The target is the spore coat protein of Butyricicoccus pullicaecorum.

Target sequence: MDYALYDKVQAELGMIADVYGKECKNIIDSACNDPVMRDALLDLTKATQNALNQLAGCISESLIASSK

Starting antibody Fv, with VH and VL each numbered sequentially: VH: EVQLVESGGGLVQPGGSLRLSCAASGFNIRNHMIHWVRQAPGKGLEWVAAIYPKAGVTYYADSVKGRFTISADTSKNTAYLQMNSLRAEDTAVYYCSRLGLTPDNKVWGQGTLVTVSS VL: DIQMTQSPSSLSASVGDRVTITCRASQDISDALAWYQQKPGKAPKLLIYSADNLDSGVPSRFSGSRSGTDFTLTISSLQPEDFATYYCQQLQYLPLTFGQGTKVEIK

The predicted pose of the binder on its target:
């Protein structure tokens, strides 16, 4: 099983999710003064990051299957 | 903060069974390969098993095939190592880890000691 | 399976010495190799990842290199805190495998 390829793909997709979260937080911090709305937008950001991480899992599953 | 915490080690007689737990926090184990590595007292590191929880795919070292079963419960964010037909040579500190090529993916627990002795 | 042959199994050196530890892979593993430091009673600590990249917070006296299937960990000037056992690990293919370890002792 090609573990280095699996791990590299996981690391790159994780970094994409991290960059997305940081960019969204910067936008929210600069554009939103309402604490209730700010918390809701941060929760949406987290939900989207979780979806990106699930996509990383789907890609990894395909890589694992193709190595057999 | 990404953490892995092992538990369930102890003293067991040869032929006995023991189940180790690896509780994860700060990330979702569903999309990450989780590994067990062991180290016998005064000896080197030995890779034991891995699971990719989303697909349920498992891998084992030859030394433990047929005796150990790695599993995961994603709802509890926890991986397990079921150890059956234990032998004296299975005596070791057992670590769980997210062994990877980058530092962010190299997370080690503190280890849990398994002693197989009469 | 990929066998990692690590040498020497132990060495004695003085503070200030240059120390070289080698690992040889039984087949091509590209740069998918890590070096760990382990002190008694502790989990392994990452030093070098991807053959030659220094982990954050690791002193610059540590370095890694690769020539084909031969990998080298170098400590340019040994310090008292460097007494430990060092392991290489290949991460190219499952099963992941470790070298046998090198115990570094003060003379």
């Amino acid at each position: 099983m090609d573990y280095a390829l699996y791990d590299k793909v996981q690391a790159e997709l994780g970094m994409i999710a991290d960059v997305y979260g940081k960019e969204c937080k910067n936008i929210i911090d600069s554009a939103c003064n309402d604490p209730v709305m700010r918390d809701a937008l941060l929760d949406l950001t987290k939900a989207t990051q979780n979806a990106l991480n699930q996509l990383a899992g789907c890609i990894s599953e395909s890589l694992i299957a193709s190595s057999k | 903060e990404v953490q892995l915490v092992e538990s369930g080690g102890g003293l067991v007689q040869p032929g006995g069974s023991l189940r180790l737990s690896c509780a994860a926090s700060g990330f979702n184990i569903r999309n990450h390969m989780i590994h067990w590595v062991r180290q016998a007292p005064g000896k080197g590191l030995e890779w034991v098993a891995a699971i990719y929880p989303k697909a349920g795919v498992t891998y084992y070292a030859d030394s433990v095939k047929g005796r150990f079963t790695i599993s995961a419960d994603t709802s509890k964010n926890t991986a397990y190592l079921q150890m059956n037909s234990l032998r004296a040579e299975d005596t070791a500190v057992y670590y769980c880890s997210r062994l990877g090529l980058t530092p962010d993916n190299k997370v080690w627990g503190q280890g849990t000691l398994v002693t197989v002795s009469s | 399976d990929i066998q990692m042959t690590q040498s020497p199994s132990s060495l004695s050196a003085s503070v200030g010495d240059r120390v070289t530890i080698t690992c040889r892979a039984s087949q091509d593993i590209s740069d998918a190799l890590a070096w760990y430091q382990q002190k008694p009673g502790k989990a392994p600590k990452l030093l070098i990842y991807s053959a030659d990249n220094l982990d954050s917070g690791v002193p610059s006296r540590f370095s890694g290199s690769r020539s084909g299937t031969d990998f080298t960990l170098t400590i340019s000037s040994l310090q008292p805190e460097d007494f430990a056992t060092y392991y290489c690990q290949q991460l190219q293919y499952l099963p992941l495998t470790f070298g046998q370890g090198t115990k570094v002792e003060i003379k």

All structures and binding effects described here are computed, and none has been measured.

## Variant 1

VH Y52I + VL Y93N + VL L94Q is strongly disfavored by the calculation. In the starting design, VH Tyr52 packs against target Tyr6, Ser60 and Ile64 and hydrogen-bonds to the Gly57 backbone, while VL Tyr93 and Leu94 cover the target's first residues. The variant has no reliable pose. Losing both rings and a hydrophobic side chain probably weakens both patches.

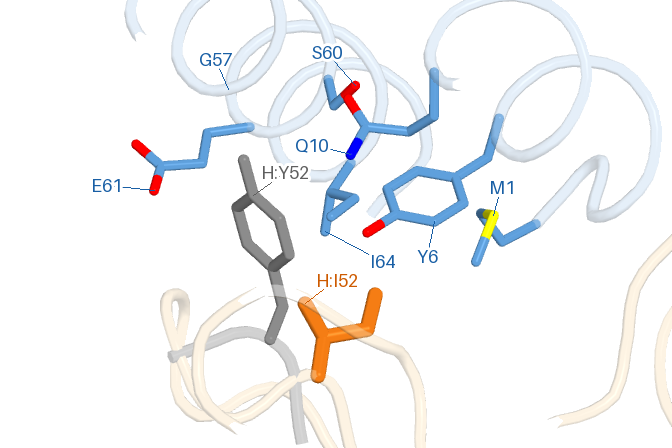
VH Y52I near target Tyr6, Gly57, Ser60 and Ile64, with the old side chain gray, the new one orange and target residues blue. Throughout, dashed lines are the polar contacts of just the one model drawn; the discussion ignores those that don't recur across predictions.

## Variant 2

The calculation strongly disfavors VH M33W + VH L99W + VH G100Y. VH Met33 lies against target Tyr3 and Tyr6, the VH Leu99 backbone bonds to target Tyr3, and VH Gly100 grazes target Asp7. Three added aromatic rings may overcrowd this region, although no dependable pose is available to show it.

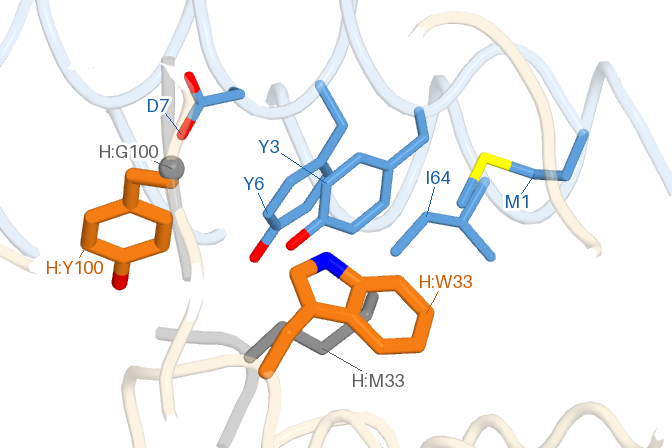
VH M33W + VH G100Y near target Tyr3, Tyr6 and Asp7.

## Variant 3

VH R30H + VH V57M + VL L91I is disfavored. VH Arg30 has no steady contact, VH Val57 rests on target Ile64, and VL Leu91 packs on target Tyr3 while pairing with the Ala4 backbone. The new pose is uncertain. A longer methionine or a β-branched isoleucine could disturb these close fits.

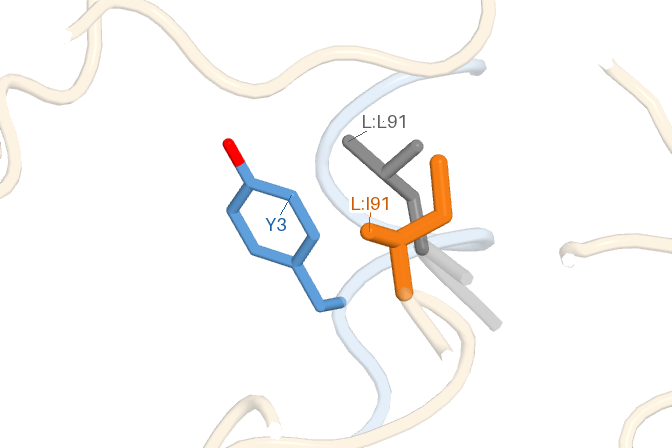
VL L91I beside target Tyr3.

## Variant 4

With VH Y59R + VH N105R + VL L94F, the result is again disfavored. VH Tyr59 and VL Leu94 both pack on target Met1, the leucine also reaching Tyr3, whereas VH Asn105 only brushes target Asp7 and Ala11. The variant cannot be placed reliably. Added charge and bulk may suit the hydrophobic Met1 patch poorly.

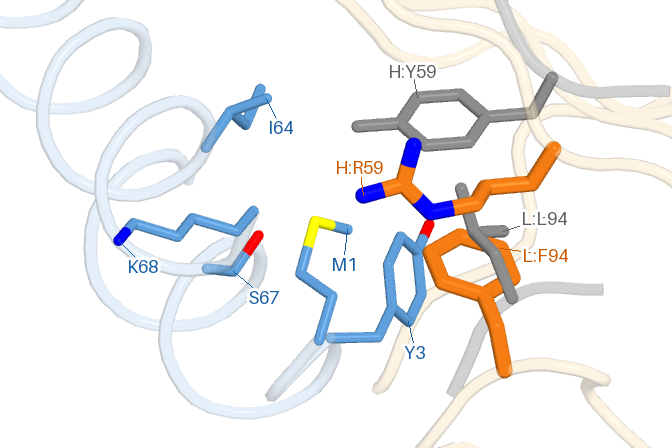
VL L94F + VH Y59R near target Met1, Tyr3 and Ile64.

## Variant 5

The single change VL Q92N is disfavored by the calculation. VL Gln92 hydrogen-bonds to target Asp2, and its backbone pairs with those of target Tyr3 and Ala4. Asparagine keeps the amide but yields no trustworthy pose. Its shorter reach or different backbone preferences may unsettle this part of CDR-L3.

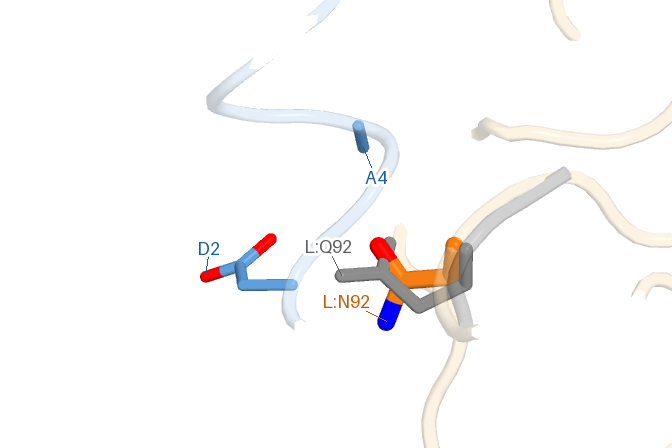
VL Q92N beside target Asp2 and Ala4.

## Variant 6

VH L101M is essentially neutral, so the starting sequence remains the working design. Like leucine, methionine packs on target Asp7 and bonds to it through the backbone. Packing on target Ala4 disappears, while VH Met33 gains contact with target Ile64. The position appears to tolerate another flexible, nonpolar side chain.

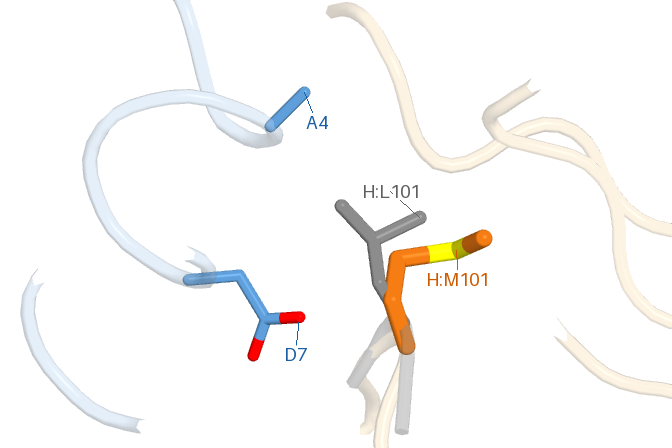
VH L101M beside target Ala4 and Asp7.

## Variant 7

VH Y52F + VL Q92F is favored by the calculation and becomes the working design. VH Phe52 gives up the hydrogen bond to target Gly57 but keeps the packing on Tyr6, Ser60 and Ile64 and extends it to Gly57 and Glu61. VL Phe92 loses the bond to target Asp2, retains the backbone pairing and packs on target Ala4. Elsewhere, VH His32 bonds to target Gln10, VH Lys54 meets target Cys58, and VH Thr102 meets target Ala11.

Both changes trade a polar contact for nonpolar packing, which may suit these helical surfaces, but their contributions cannot be separated. The result also suggests that losing the Asp2 bond would not alone explain VL Q92N.

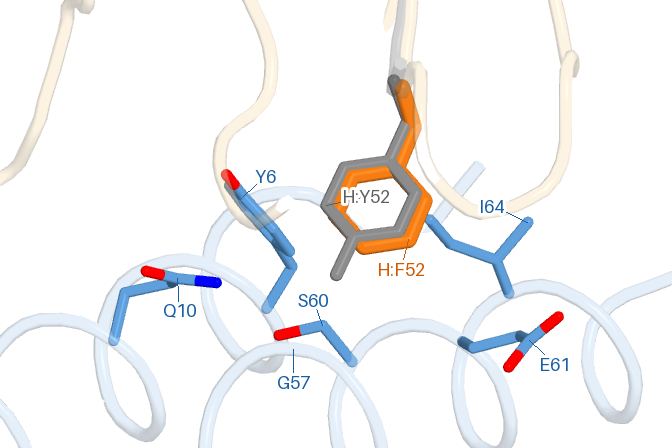
VH Y52F near target Tyr6, Gly57, Ser60, Glu61 and Ile64.

## Variant 8

Against the new working design, VH N31D + VH G100A + VL L94A is strongly disfavored. VH Asp31 keeps the asparagine's contacts with target Gln10 and Gly57, and VH Ala100 only skims target Tyr3 and Asp7. VL Ala94, however, loses the leucine's packing on target Met1 and Tyr3 and its backbone bond to Met1. That loss is the most visible explanation, although the added charge and methyl group may also contribute.

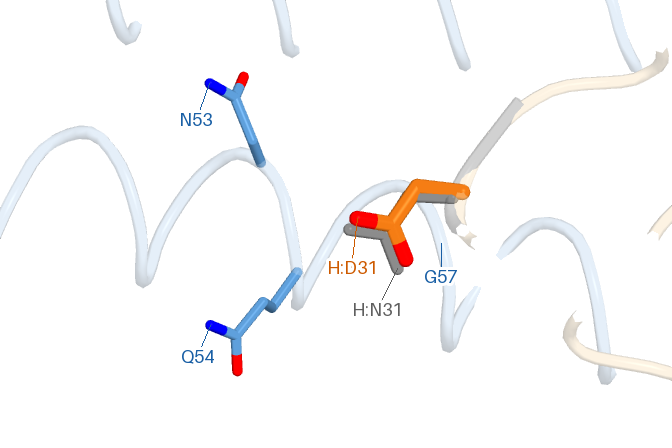
VH N31D near target Asn53, Gln54 and Gly57.

## Variant 9

The calculation favors VH H32R, which is carried forward. VH His32 already hydrogen-bonds to target Gln10, and arginine both keeps that bond and packs against the glutamine. VH Met33 also gains contact with target Ile64. The longer, flexible side chain probably fits this polar site better, offering hydrogen-bond donors along with an aliphatic stem.

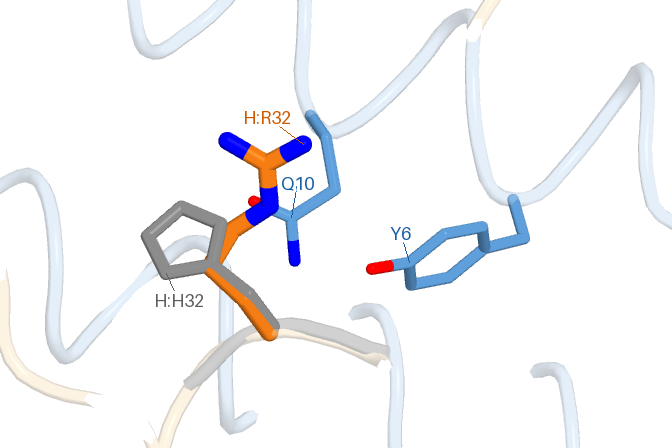
VH H32R beside target Tyr6 and Gln10.

## Variant 10

VH R32M + VH F52R + VH Y59N is strongly disfavored and has no credible pose. Methionine cannot replace the bond from VH Arg32 to target Gln10, and asparagine offers less surface to target Met1 than VH Tyr59 does. Arginine at VH 52 puts a charge where a ring packed against target Tyr6 and Ile64. Any of these could be costly.

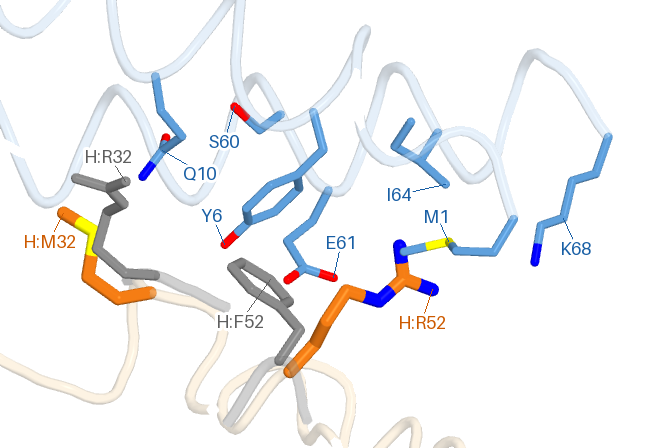
VH F52R + VH R32M near target Tyr6, Gln10, Glu61 and Ile64.

## Variant 11

VH A55N + VH L101K + VH T102M is favored, and all three changes enter the working design. VH Asn55 packs on target Glu61, as alanine did. VH Lys101 keeps the backbone bond and packing at target Asp7, leaving Ala4 for Lys8 and Ala11. VH Met102 extends the threonine's contact with target Ala11 to Gly14, and the VH Arg98 backbone gains a bond to target Tyr3.

The longer CDR-H3 side chains plausibly cover more of this helix, where alanine and glycine leave room. Lysine may also suit the acidic Asp7, though no salt bridge is modelled. No change is isolated as the cause.

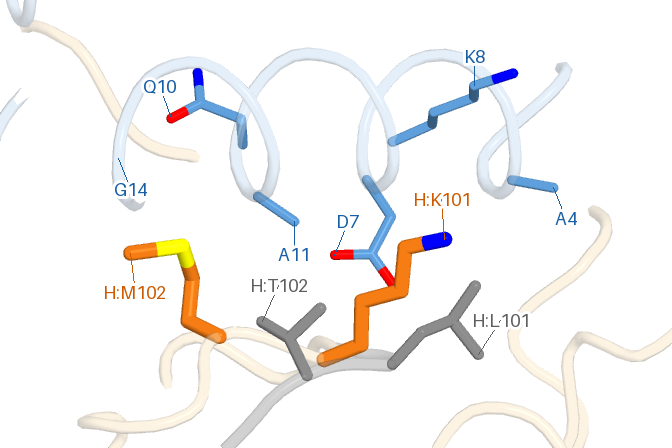
VH L101K + VH T102M along target Asp7, Lys8, Ala11 and Gly14.

## Variant 12

The calculation is indifferent to VH K54R, which is not kept. Both lysine and arginine pack on target Gly57, Cys58 and Glu61 and form a salt bridge with Glu61. Arginine adds a hydrogen bond to target Gln54, which VH Asn31 now also touches, without net benefit. Either long, positive side chain seems adequate.

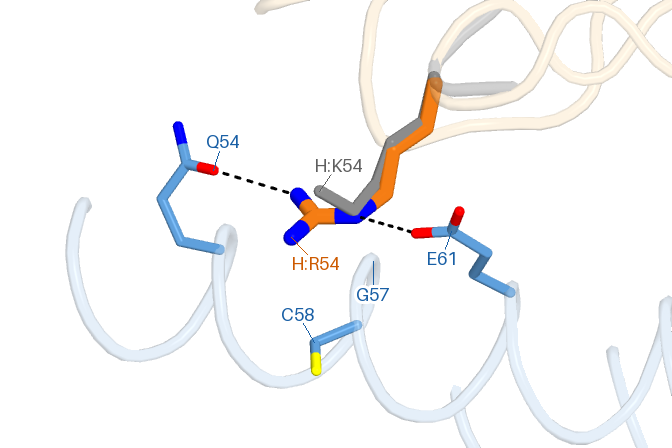
VH K54R near target Gln54, Gly57, Cys58 and Glu61.

## Variant 13

VH H35Y + VH G100Y + VL Y93H is strongly disfavored by the calculation. VH His35 packs on and hydrogen-bonds to target Tyr3, VH Gly100 lies by target Asp7, and VL Tyr93 covers target Met1 and Asp2. No reliable pose emerges. Crowding by the new tyrosines is plausible, and VH G100Y also appears in the strongly disfavored variant 2, though it is never tested alone.

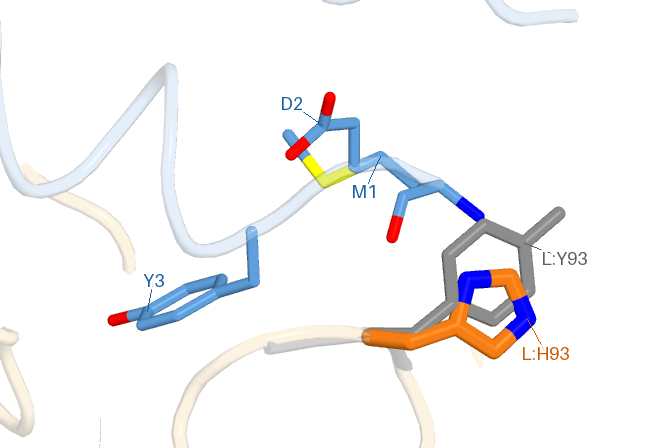
VL Y93H near target Met1, Asp2 and Tyr3, with the variant laid onto the earlier design's pose.

## Variant 14

VH K54R + VH K106Q makes no appreciable difference and is not adopted. VH Arg54 repeats its contacts from variant 12, and neither residue at VH 106 steadily touches the target. VH Asn31, Arg32 and Phe52 gain packing on target Gln54, Gln10 and Tyr6, respectively. VH Lys101 loses packing on target Asp7 and Ala11, and VH Arg98 loses its bond to target Tyr3. These shifts may offset one another.

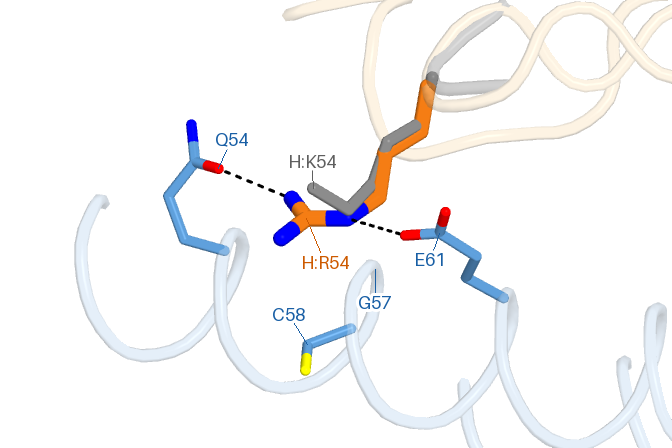
VH K54R beside target Gln54, Gly57, Cys58 and Glu61.

## Variant 15

On its own, VH F52G is strongly disfavored. VH Phe52 spans target Gly57, Ser60, Glu61 and Ile64, and without its side chain the complex has no dependable pose. The ring therefore appears to be a major support of the interface, although glycine may also loosen CDR-H2.

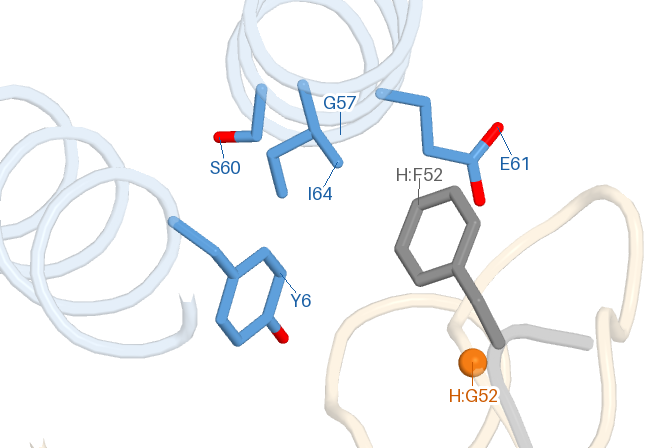
VH F52G near target Gly57, Ser60, Glu61 and Ile64.

## Variant 16

The calculation strongly disfavors VH F52L + VH D104S + VL L96T, leaving the pose unresolved. Serine removes a potential repulsion between VH Asp104 and target Asp18. Any benefit is probably outweighed by shrinking VH Phe52 and VL Leu96, the latter of which packs on target Tyr3.

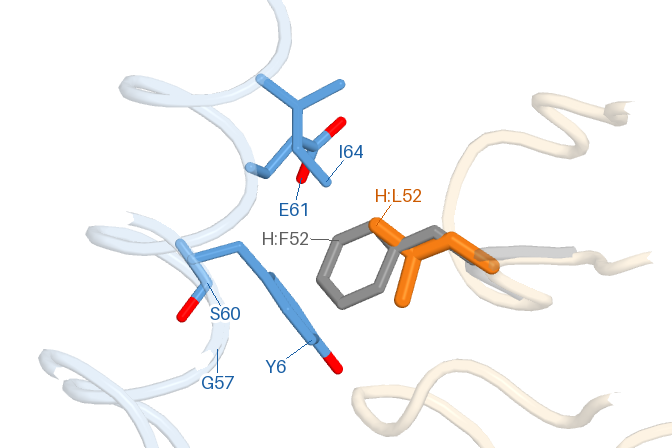
VH F52L near target Tyr6, Gly57, Ser60 and Ile64.

## Variant 17

VH F52M + VH Y59W is strongly disfavored, again without a reliable pose. Methionine is hydrophobic but may not match the flat face that VH Phe52 presents to the target helix. Tryptophan may also be too large to replace VH Tyr59 against target Met1.

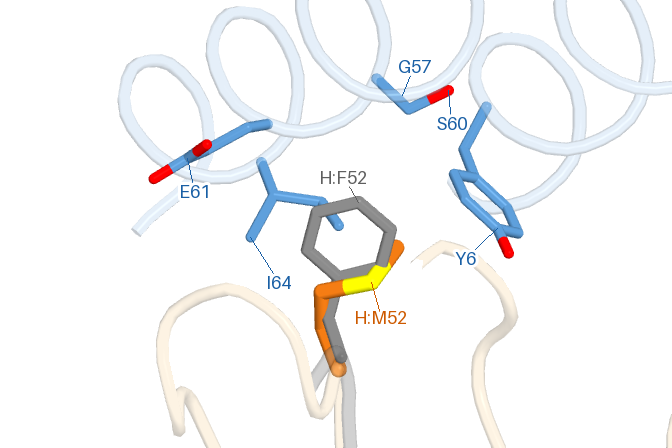
VH F52M near target Tyr6, Ser60, Glu61 and Ile64.

## Final design

The best design is variant 11, which carries VH H32R + VH Y52F + VH A55N + VH L101K + VH T102M + VL Q92F. The calculation strongly favors it over the start, and its predicted interface is moderately confident.

Final sequence: VH: EVQLVESGGGLVQPGGSLRLSCAASGFNIRNRMIHWVRQAPGKGLEWVAAIFPKNGVTYYADSVKGRFTISADTSKNTAYLQMNSLRAEDTAVYYCSRLGKMPDNKVWGQGTLVTVSS VL: DIQMTQSPSSLSASVGDRVTITCRASQDISDALAWYQQKPGKAPKLLIYSADNLDSGVPSRFSGSRSGTDFTLTISSLQPEDFATYYCQQLFYLPLTFGQGTKVEIK

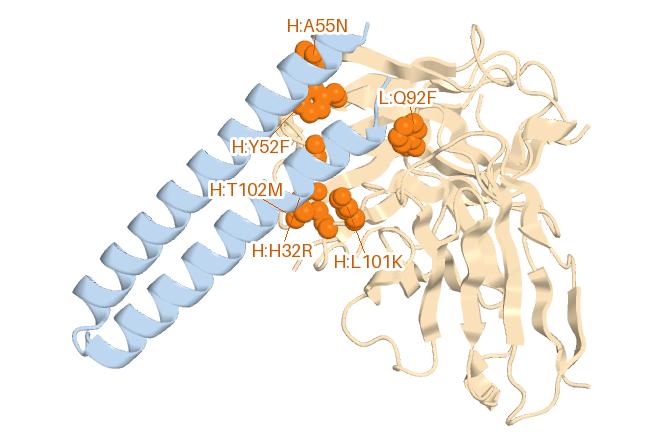
The final complex, with the target pale blue, the binder pale orange and side chains that differ from the start as orange spheres.

## What the target asks of a binder

The predictions favor close packing around target Met1 and Tyr3, supplied by VH Met33, His35 and Tyr59 and VL Leu91, Tyr93, Leu94 and Leu96. They also favor keeping the CDR-L3 backbone paired with the target's first residues, with phenylalanine accepted at VL 92. On the target surface from Gly57 to Ile64, they favor an aromatic ring at VH 52, whose hydroxyl is dispensable, and accept lysine or arginine at VH 54 beside target Glu61. Along the helix from target Asp7 to Gly14, they favor arginine at VH 32 for target Gln10 and, as part of a combined change, lysine and methionine at VH 101 and 102.

The predictions argue against glycine at VH 52 and asparagine at VL 92, each tested alone. Evidence from combined changes also cautions against other nonaromatic residues at VH 52, replacing VL Leu94, enlarging VH Gly100 and crowding target Tyr3. An extra hydrogen bond does not by itself ensure stronger predicted binding.